User: The target is UPF0102 protein EDC37_107119 from Pectinatus, and the binder is a nanobody.

Target sequence: MKKRNIGRLGENIAADYLRDCGYQILAMNYTAKCGEIDIIAKHEDLIVFVEVKTRKNSLYGTAAQAVDYRKQKKIIRTAYLYITLQQYDVSYRFDVIEIYYNFFGQYKLNHIEGAFEV

Starting nanobody: QVQLQESGGGLVQPGGSLRLSCAASGFFTDNSLLSWVRQAPGEGREWVSTIIVLFDDTFYADSVEGRFTIARDNVKNTLYLLMDSLKSDDTAVYYCARRIVIRFRLSHSYWGQGTQVTVSS

Predicted structure:
């Protein structure tokens, strides 16, 4: 399986997980001049901007380590532009979903709500 | 109570220029999104431009990019829209808006009353 196919599989897994948790998917791979957001979702009146990270669990890596300062700034800028375009007042949150694959092709998912803030 | 008051609209010929001003009664705080939005007769509102104050980043709709410039003066608490190379399609009422973004909640959107821009052909 190519590395890019695993990444897209991770985003689809994250989207399905969010739907199962009662989220409405508003956009996948939202792209603007200032950056990109993997998933934009809505739960009740909350807009959630989600970064999806795919990794192996055999190392000590975490989602917090994986989203560096420069990446966070791009996500926040992109989210603020998205909010401007909505024409209504919104509540929002920045989440990370980690997808951990084992060598058998099984995966574990970790949803980190409010993973970073402005 | 934040109040916004637009000025600088008027009648202009195609290819002309105008400078719109939006005077605010208070500070443009870091958590402010400052925007211009326009509405032509019989149309919905169209987003024109935004400043994200926290990053001092500016963004423009494709229809105006390269012709319009959004700017602010923190001493005068004034938002500007410099409009060059005006076209008849730019005829609209222009509104300034301030949206305040708070962790987990957007608290308020504040709008001016609008200023008319008419580009006569």
């Amino acid at each position: 399986m190519k590395k890019r196919n695993i990444g897209r599989l991770g985003e689809n897994i994250a989207a399905d997980y969010l739907r199962d948790c009662g989220y409405q998917i508003l956009a996948m791979n939202y792209t603007a001049k200032c950056g990109e957001i993997d998933i934009i979702a809505k739960h009740e009146d909350l807009i959630v901007f989600v970064e999806v990270k795919t990794r192996k669990n055999s190392l000590y890596g975490t989602a917090a380590q994986a989203v560096d300062y420069r990446k966070q700034k791009k996500i926040i800028r992109t989210a603020y532009l998205y909010i401007t375009l909505q024409q209504y007042d919104v509540s929002y949150r920045f989440d990370v979903i980690e997808i951990y694959y084992n060598f058998f092709g099984q995966y574990k998912l970790n949803h980190i709500e409010g993973a970073f803030e402005v | 109570q934040v109040q916004l008051q637009e000025s600088g609209g008027g009648l202009v010929q195609p290819g002309g220029s105008l400078r719109l001003s939006c005077a605010a009664s208070g500070f443009f705080t870091d958590n402010s999104l400052l925007s211009w939005v326009r509405q032509a007769p019989g149309e919905g509102r169209e987003w024109v431009s935004t400043i994200i104050v926290l990053f001092d980043d500016t963004f423009y709709a494709d229809s105006v990019e390269g012709r319009f410039t959004i700017a602010r003066d923190n001493v005068k608490n004034t938002l500007y829209l410099l409009m060059d190379s005006l076209k008849s399609d730019d005829t609209a009422v222009y509104y300034c808006a301030r949206r305040i973004v708070i962790r987990f909640r957007l608290s308020h959107s504040y709008w001016g009353q609008g200023t008319q821009v008419t580009v006569s052909s």

Where does the nanobody sit?

Expert: It covers a target helix spanning Lys73 to Leu85, the following loop and strand, and nearby Lys33 and Cys34. Numbering is sequential along each chain, not an antibody scheme. All structures and binding changes here are computed, not measured.

User: What does Val101Ile + Phe104His do in the nanobody's CDR3?

Expert: Computed binding is about unchanged, so the parent sequence, the best so far, stays. Either side chain at 101 rests against target Tyr80 and Tyr92. His104 trades target Arg93 for Glu117 and Tyr92, pairing backbones with the latter. Binder His108 engages target Asp89 as Arg99 and Ser109 lose their bonds to it, so gains and losses may cancel.

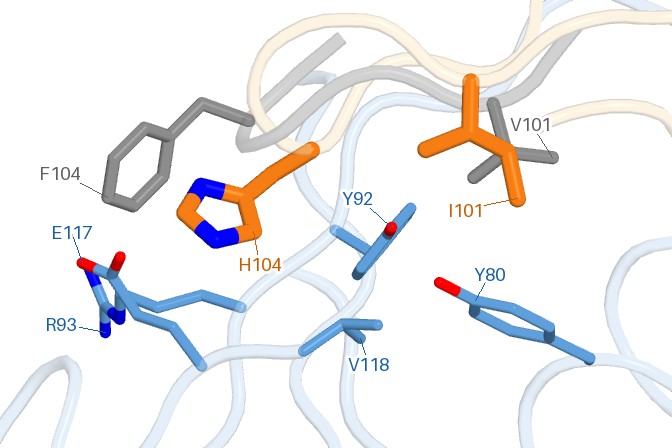
Val101Ile + Phe104His near target Tyr80, Tyr92 and Arg93, with old side chains gray, new ones orange and target residues blue. Dashes in these pictures mark polar contacts in a single prediction; the description keeps to bonds found in a majority of the models.

User: And Phe59Met + Ser109Tyr?

Expert: This variant scores below the parent sequence. Binder Phe59 lies against target Cys34 and Leu81, and Ser109 hydrogen-bonds to target Asp89. The variant cannot be placed reliably, so its contacts are unknown.

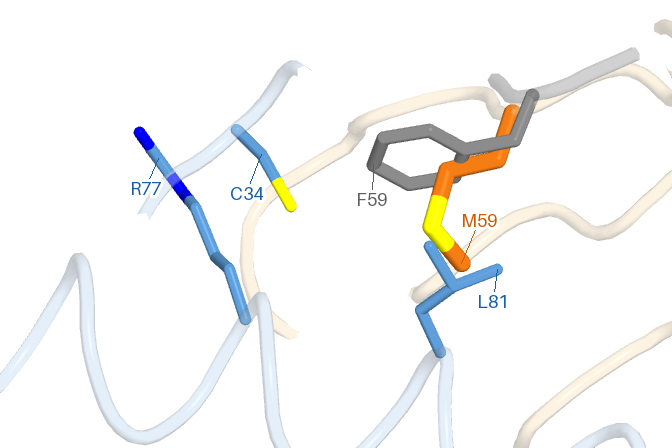
Phe59Met beside target Cys34, Arg77 and Leu81.

User: How about Leu33Tyr + Leu106Glu?

Expert: Computed binding goes down sharply. Leu33 in CDR1 touches target Tyr80, while Leu106 in CDR3 pairs backbones with target Val90. No dependable structure emerges, but tyrosine may crowd the helix and glutamate may repel target Asp89.

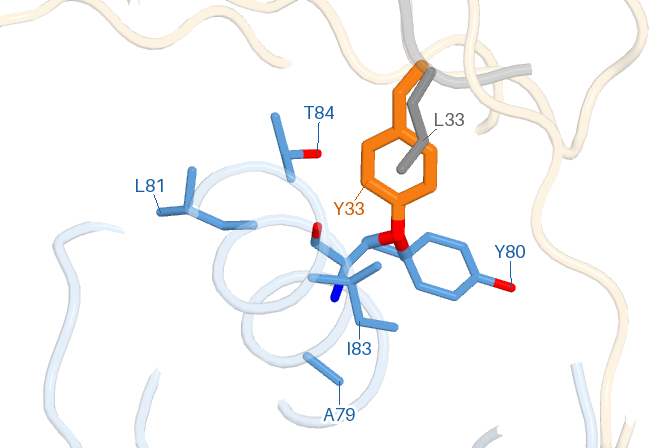
Leu33Tyr facing target Tyr80, Ile83 and Thr84.

User: What happens with Phe55Glu + Ser107Asn?

Expert: It is a poorer predicted binder, with uncertain placement. Phe55 in CDR2 covers target Lys73, Ile76 and Arg77, whereas binder Ser107 only grazes target Asp89. Despite the nearby positive charges, glutamate may be a poor substitute for a ring against those residues' hydrocarbon portions.

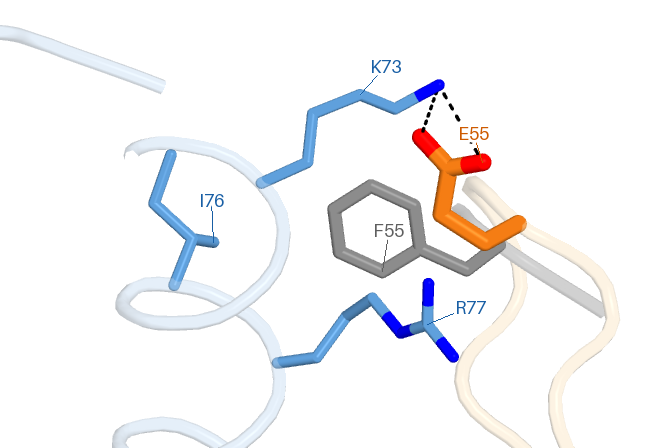
Phe55Glu near target Lys73, Ile76 and Arg77.

User: And Leu33Phe + Arg105Lys?

Expert: The pair is computed to be unfavorable. Binder Arg105 merely brushes target Val90 and Ser91, so extra bulk at 33, against target Tyr80, seems the likelier cause, though no trustworthy model confirms it.

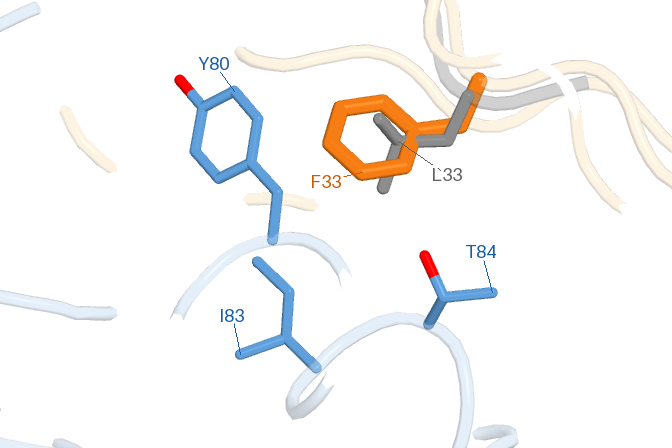
Leu33Phe beside target Tyr80, Ile83 and Thr84.

User: What about Ile102Val + Phe104Trp?

Expert: It scores level with the parent sequence, which is retained. Binder position 102 still skims target Tyr92, and tryptophan leans on target Arg93 as phenylalanine does, so the larger ring apparently adds little.

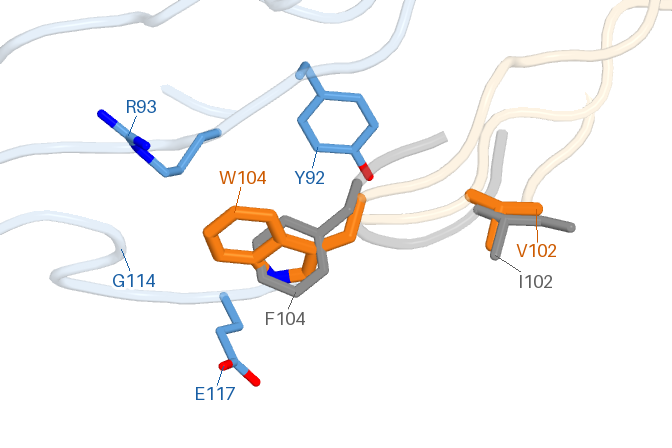
Ile102Val + Phe104Trp near target Tyr92, Arg93 and Glu117.

User: And Ser35Gln + Phe104Gly?

Expert: Computed binding goes up, and this becomes the parent sequence. Position 35 in CDR1 hardly reaches target Thr84 either way, but binder Leu33 now settles against that residue. Gly104 gives up target Arg93 and lightly meets Tyr92. Glycine's flexibility may help the loop seat itself, though neither edit is isolated.

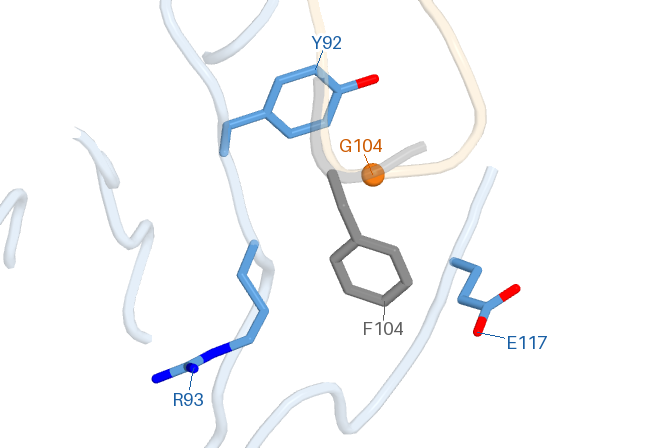
Phe104Gly near target Tyr92, Arg93 and Glu117.

User: How does Asp57Glu + Ser109Arg fare?

Expert: It scores far below the parent sequence. Asp57 in CDR2 forms a salt bridge with target Arg77, and binder Ser109 bonds to target Asp89. Both replacements carry suitable charges but may be too long; the new geometry is unresolved.

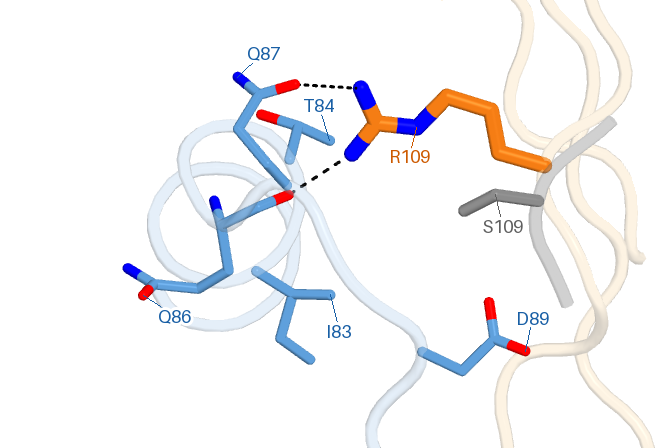
Ser109Arg near target Gln86, Gln87 and Asp89.

User: And Phe59Ile + Ser107Thr?

Expert: Computed binding goes down. Ile59 keeps target Leu81 but loses Cys34, and binder Trp47 replaces Leu33 against target Thr84. Thr107, like serine, scarcely meets target Asp89. A branched side chain at 59 probably spans its patch less well than a ring.

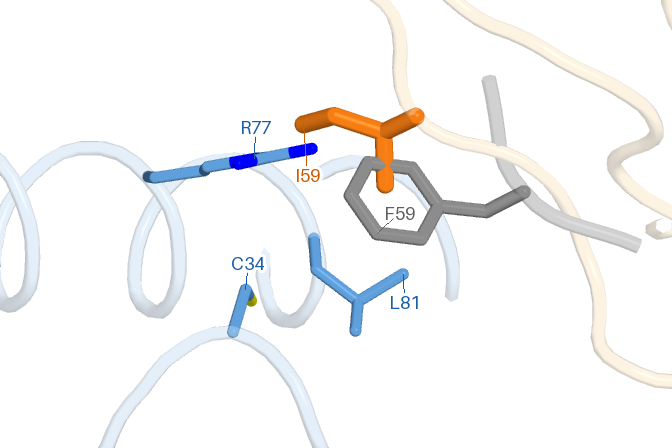
Phe59Ile beside target Cys34, Arg77 and Leu81.

User: What about Gly104Phe + Ser109Arg?

Expert: This is a poorer predicted binder. Phe104 gains a backbone bond to target Tyr92 and touches Glu117, while Arg109 leaves target Asp89 for the backbone of Gln86. Binder Leu33 also loses target Thr84. Those losses may outweigh the gains, which include binder His108 bonding to target Asp89.

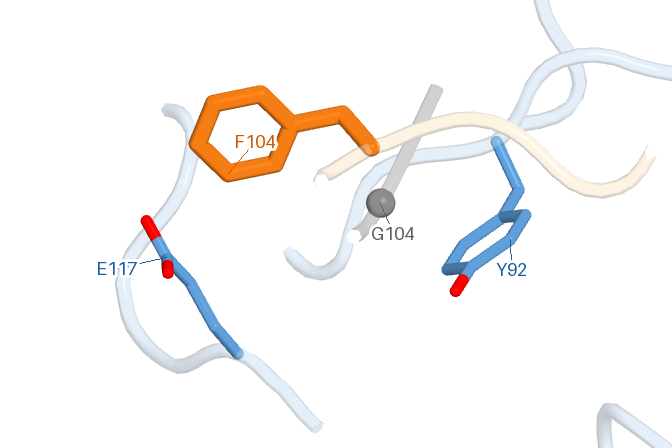
Gly104Phe near target Tyr92 and Glu117.

User: And Arg103Gly + Leu106Arg?

Expert: It scores above the parent sequence and replaces it. Arg103 has no stable partner in the parent, whereas Gly103 bonds through its backbone to target Tyr92. Leu106 only grazes target Val90 there, but Arg106 makes a salt bridge with target Asp45 and hydrogen bonds with Asp89 and Ser91. Binder Ser107 also gains target Asp89, although Val101 loses target Tyr92. Arginine plausibly suits this acidic patch, with glycine letting the loop approach.

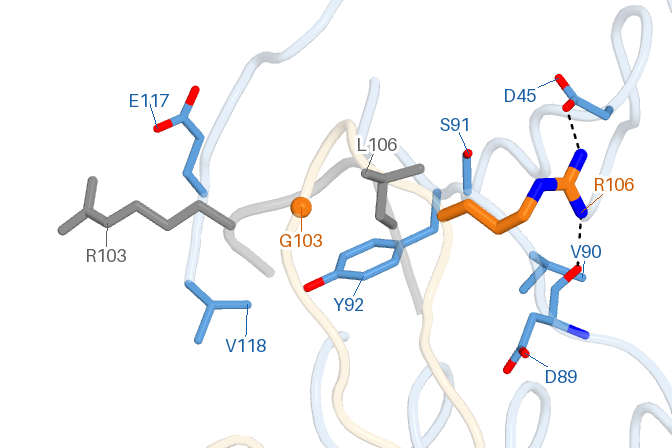
Arg103Gly + Leu106Arg near target Asp45, Asp89 and Tyr92.

User: What does Gln35Ser + Phe59Tyr do?

Expert: The pair is computed to be favorable and is carried forward. Restoring Ser35 loosens the contact that Gln35 now makes with target Thr84, while Tyr59 keeps a ring against target Cys34 and Leu81. These contacts do not explain the gain.

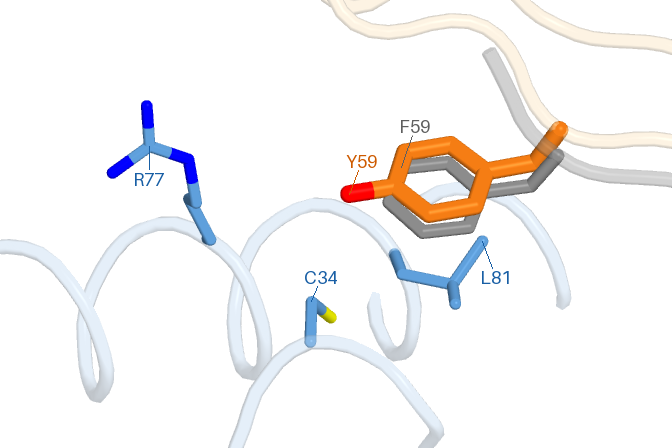
Phe59Tyr beside target Cys34, Arg77 and Leu81.

User: And Leu33His + Ile102Ser?

Expert: Computed binding goes down steeply. Binder Leu33 now nestles among target Tyr80, Ile83 and Thr84; histidine keeps Tyr80 and hydrogen-bonds to Thr84 but loses Ile83. Position 102 remains marginal to target Tyr92. A polar ring may suit the largely nonpolar helix patch poorly, though Ser102 could also alter the loop.

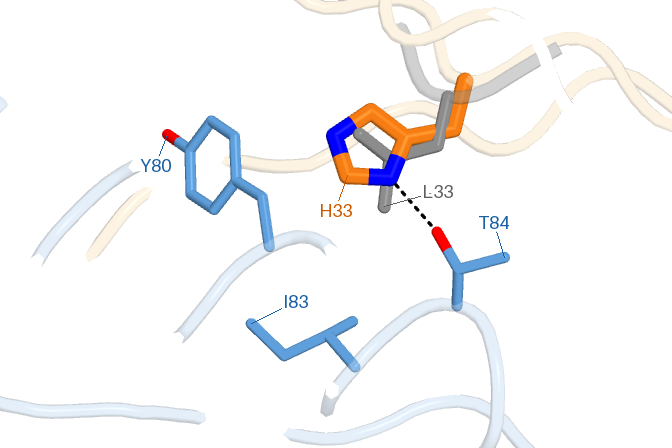
Leu33His facing target Tyr80, Ile83 and Thr84.

User: How about Ile102Phe + Ser107His?

Expert: It is a much poorer predicted binder. Phe102 loses isoleucine's faint contact with target Tyr92. His107 touches target Asp89, Val90 and Tyr92 and retains a bond to Val90, but lacks serine's hydrogen bond to Asp89 and its backbone pairing with Val90. That close approach may require a small residue.

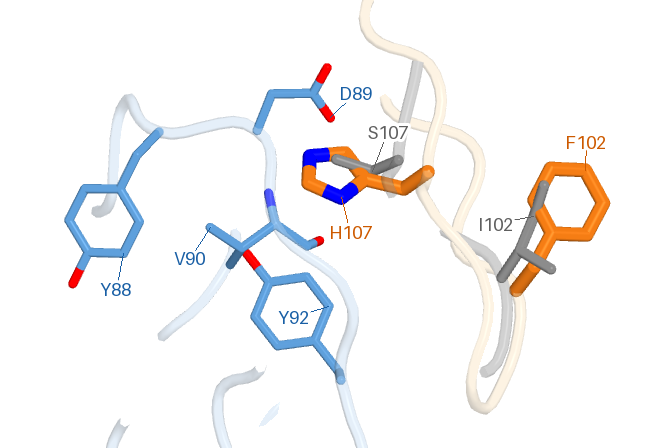
Ile102Phe + Ser107His near target Asp89, Val90 and Tyr92.

User: And Thr50Asp + Arg99Gln?

Expert: This is computed to be strongly unfavorable, and no reliable arrangement emerges. Thr50 in CDR2 rests on target Thr84. Arg99 in CDR3 bonds to the backbones of target Ile83 and Gln86 and pairs with Asp89's charge. Glutamine cannot keep that salt bridge, and aspartate may bury a charge.

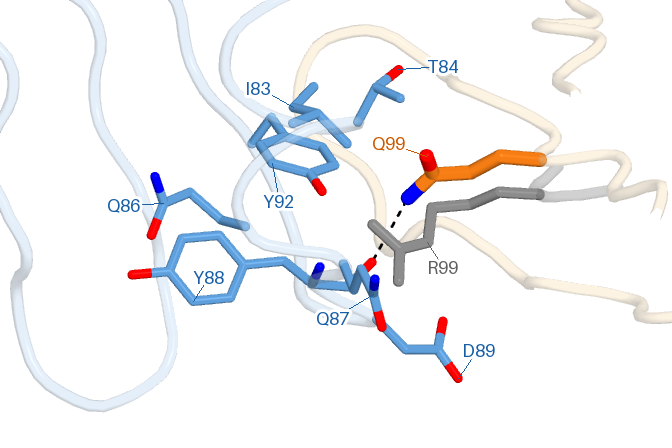
Arg99Gln near target Ile83, Gln86 and Asp89.

User: What happens with Leu33Phe + Thr50Ile?

Expert: The variant scores far below the parent sequence. Both original residues contact target Thr84, so enlarging them together may crowd the helix, though the model is too uncertain to show this.

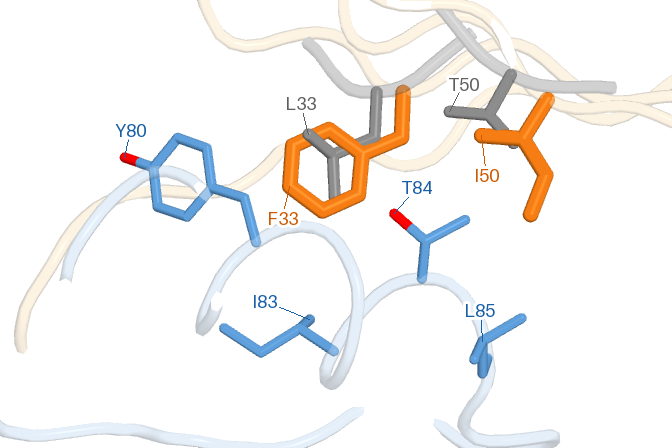
Leu33Phe + Thr50Ile beside target Tyr80, Ile83 and Thr84.

User: And Ile52Glu + Ser109Phe?

Expert: Computed binding goes down greatly, with no clear placement. Ile52 in CDR2 lies against target Tyr80, where a charge may be costly. Binder Ser109 holds target Asp89 through both backbone and hydroxyl, and phenylalanine lacks the hydroxyl.

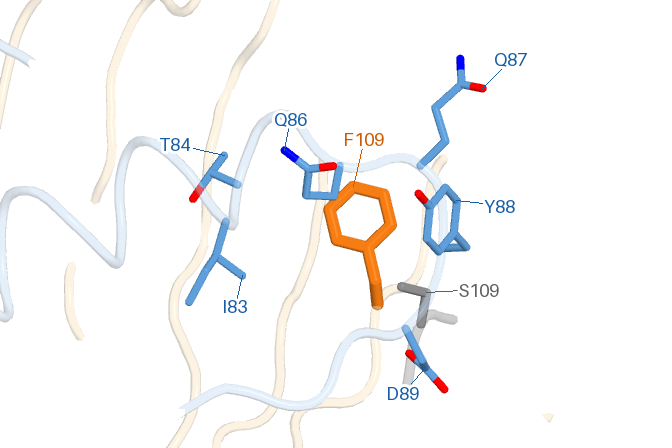
Ser109Phe near target Gln86, Gln87 and Asp89.

User: Which design comes out best?

Expert: The one carrying Phe59Tyr + Arg103Gly + Phe104Gly + Leu106Arg. It scores far above the start, and its interface is predicted with moderate confidence.

Final sequence: QVQLQESGGGLVQPGGSLRLSCAASGFFTDNSLLSWVRQAPGEGREWVSTIIVLFDDTYYADSVEGRFTIARDNVKNTLYLLMDSLKSDDTAVYYCARRIVIGGRRSHSYWGQGTQVTVSS

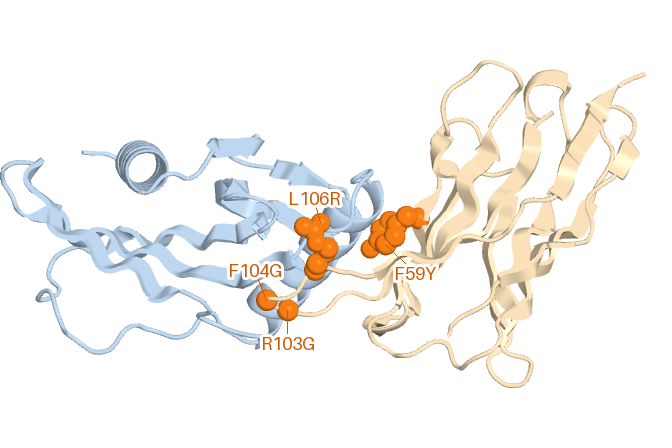
The final complex, with the target pale blue, the binder pale orange and side chains differing from the start as orange spheres.

User: What does this target want from a binder?

Expert: Along the target helix, the predictions favor compact, uncharged binder residues Leu33, Thr50 and Ile52 around target Tyr80 and Thr84. They are flanked by aromatic rings at binder positions 55 and 59, with Asp57 pairing with target Arg77.

In CDR3, they favor Arg99 and Arg106 facing target Asp89 and Asp45, small hydroxyl side chains at 107 and 109 for target Asp89, and glycines at 103 and 104, whose backbones meet target Tyr92.

They disfavor rings at binder position 33, acids at 50, 52 or 55, bulk at 107 or 109, and loss of the charge at 99. Because the edits come in pairs, each single-position preference remains an inference.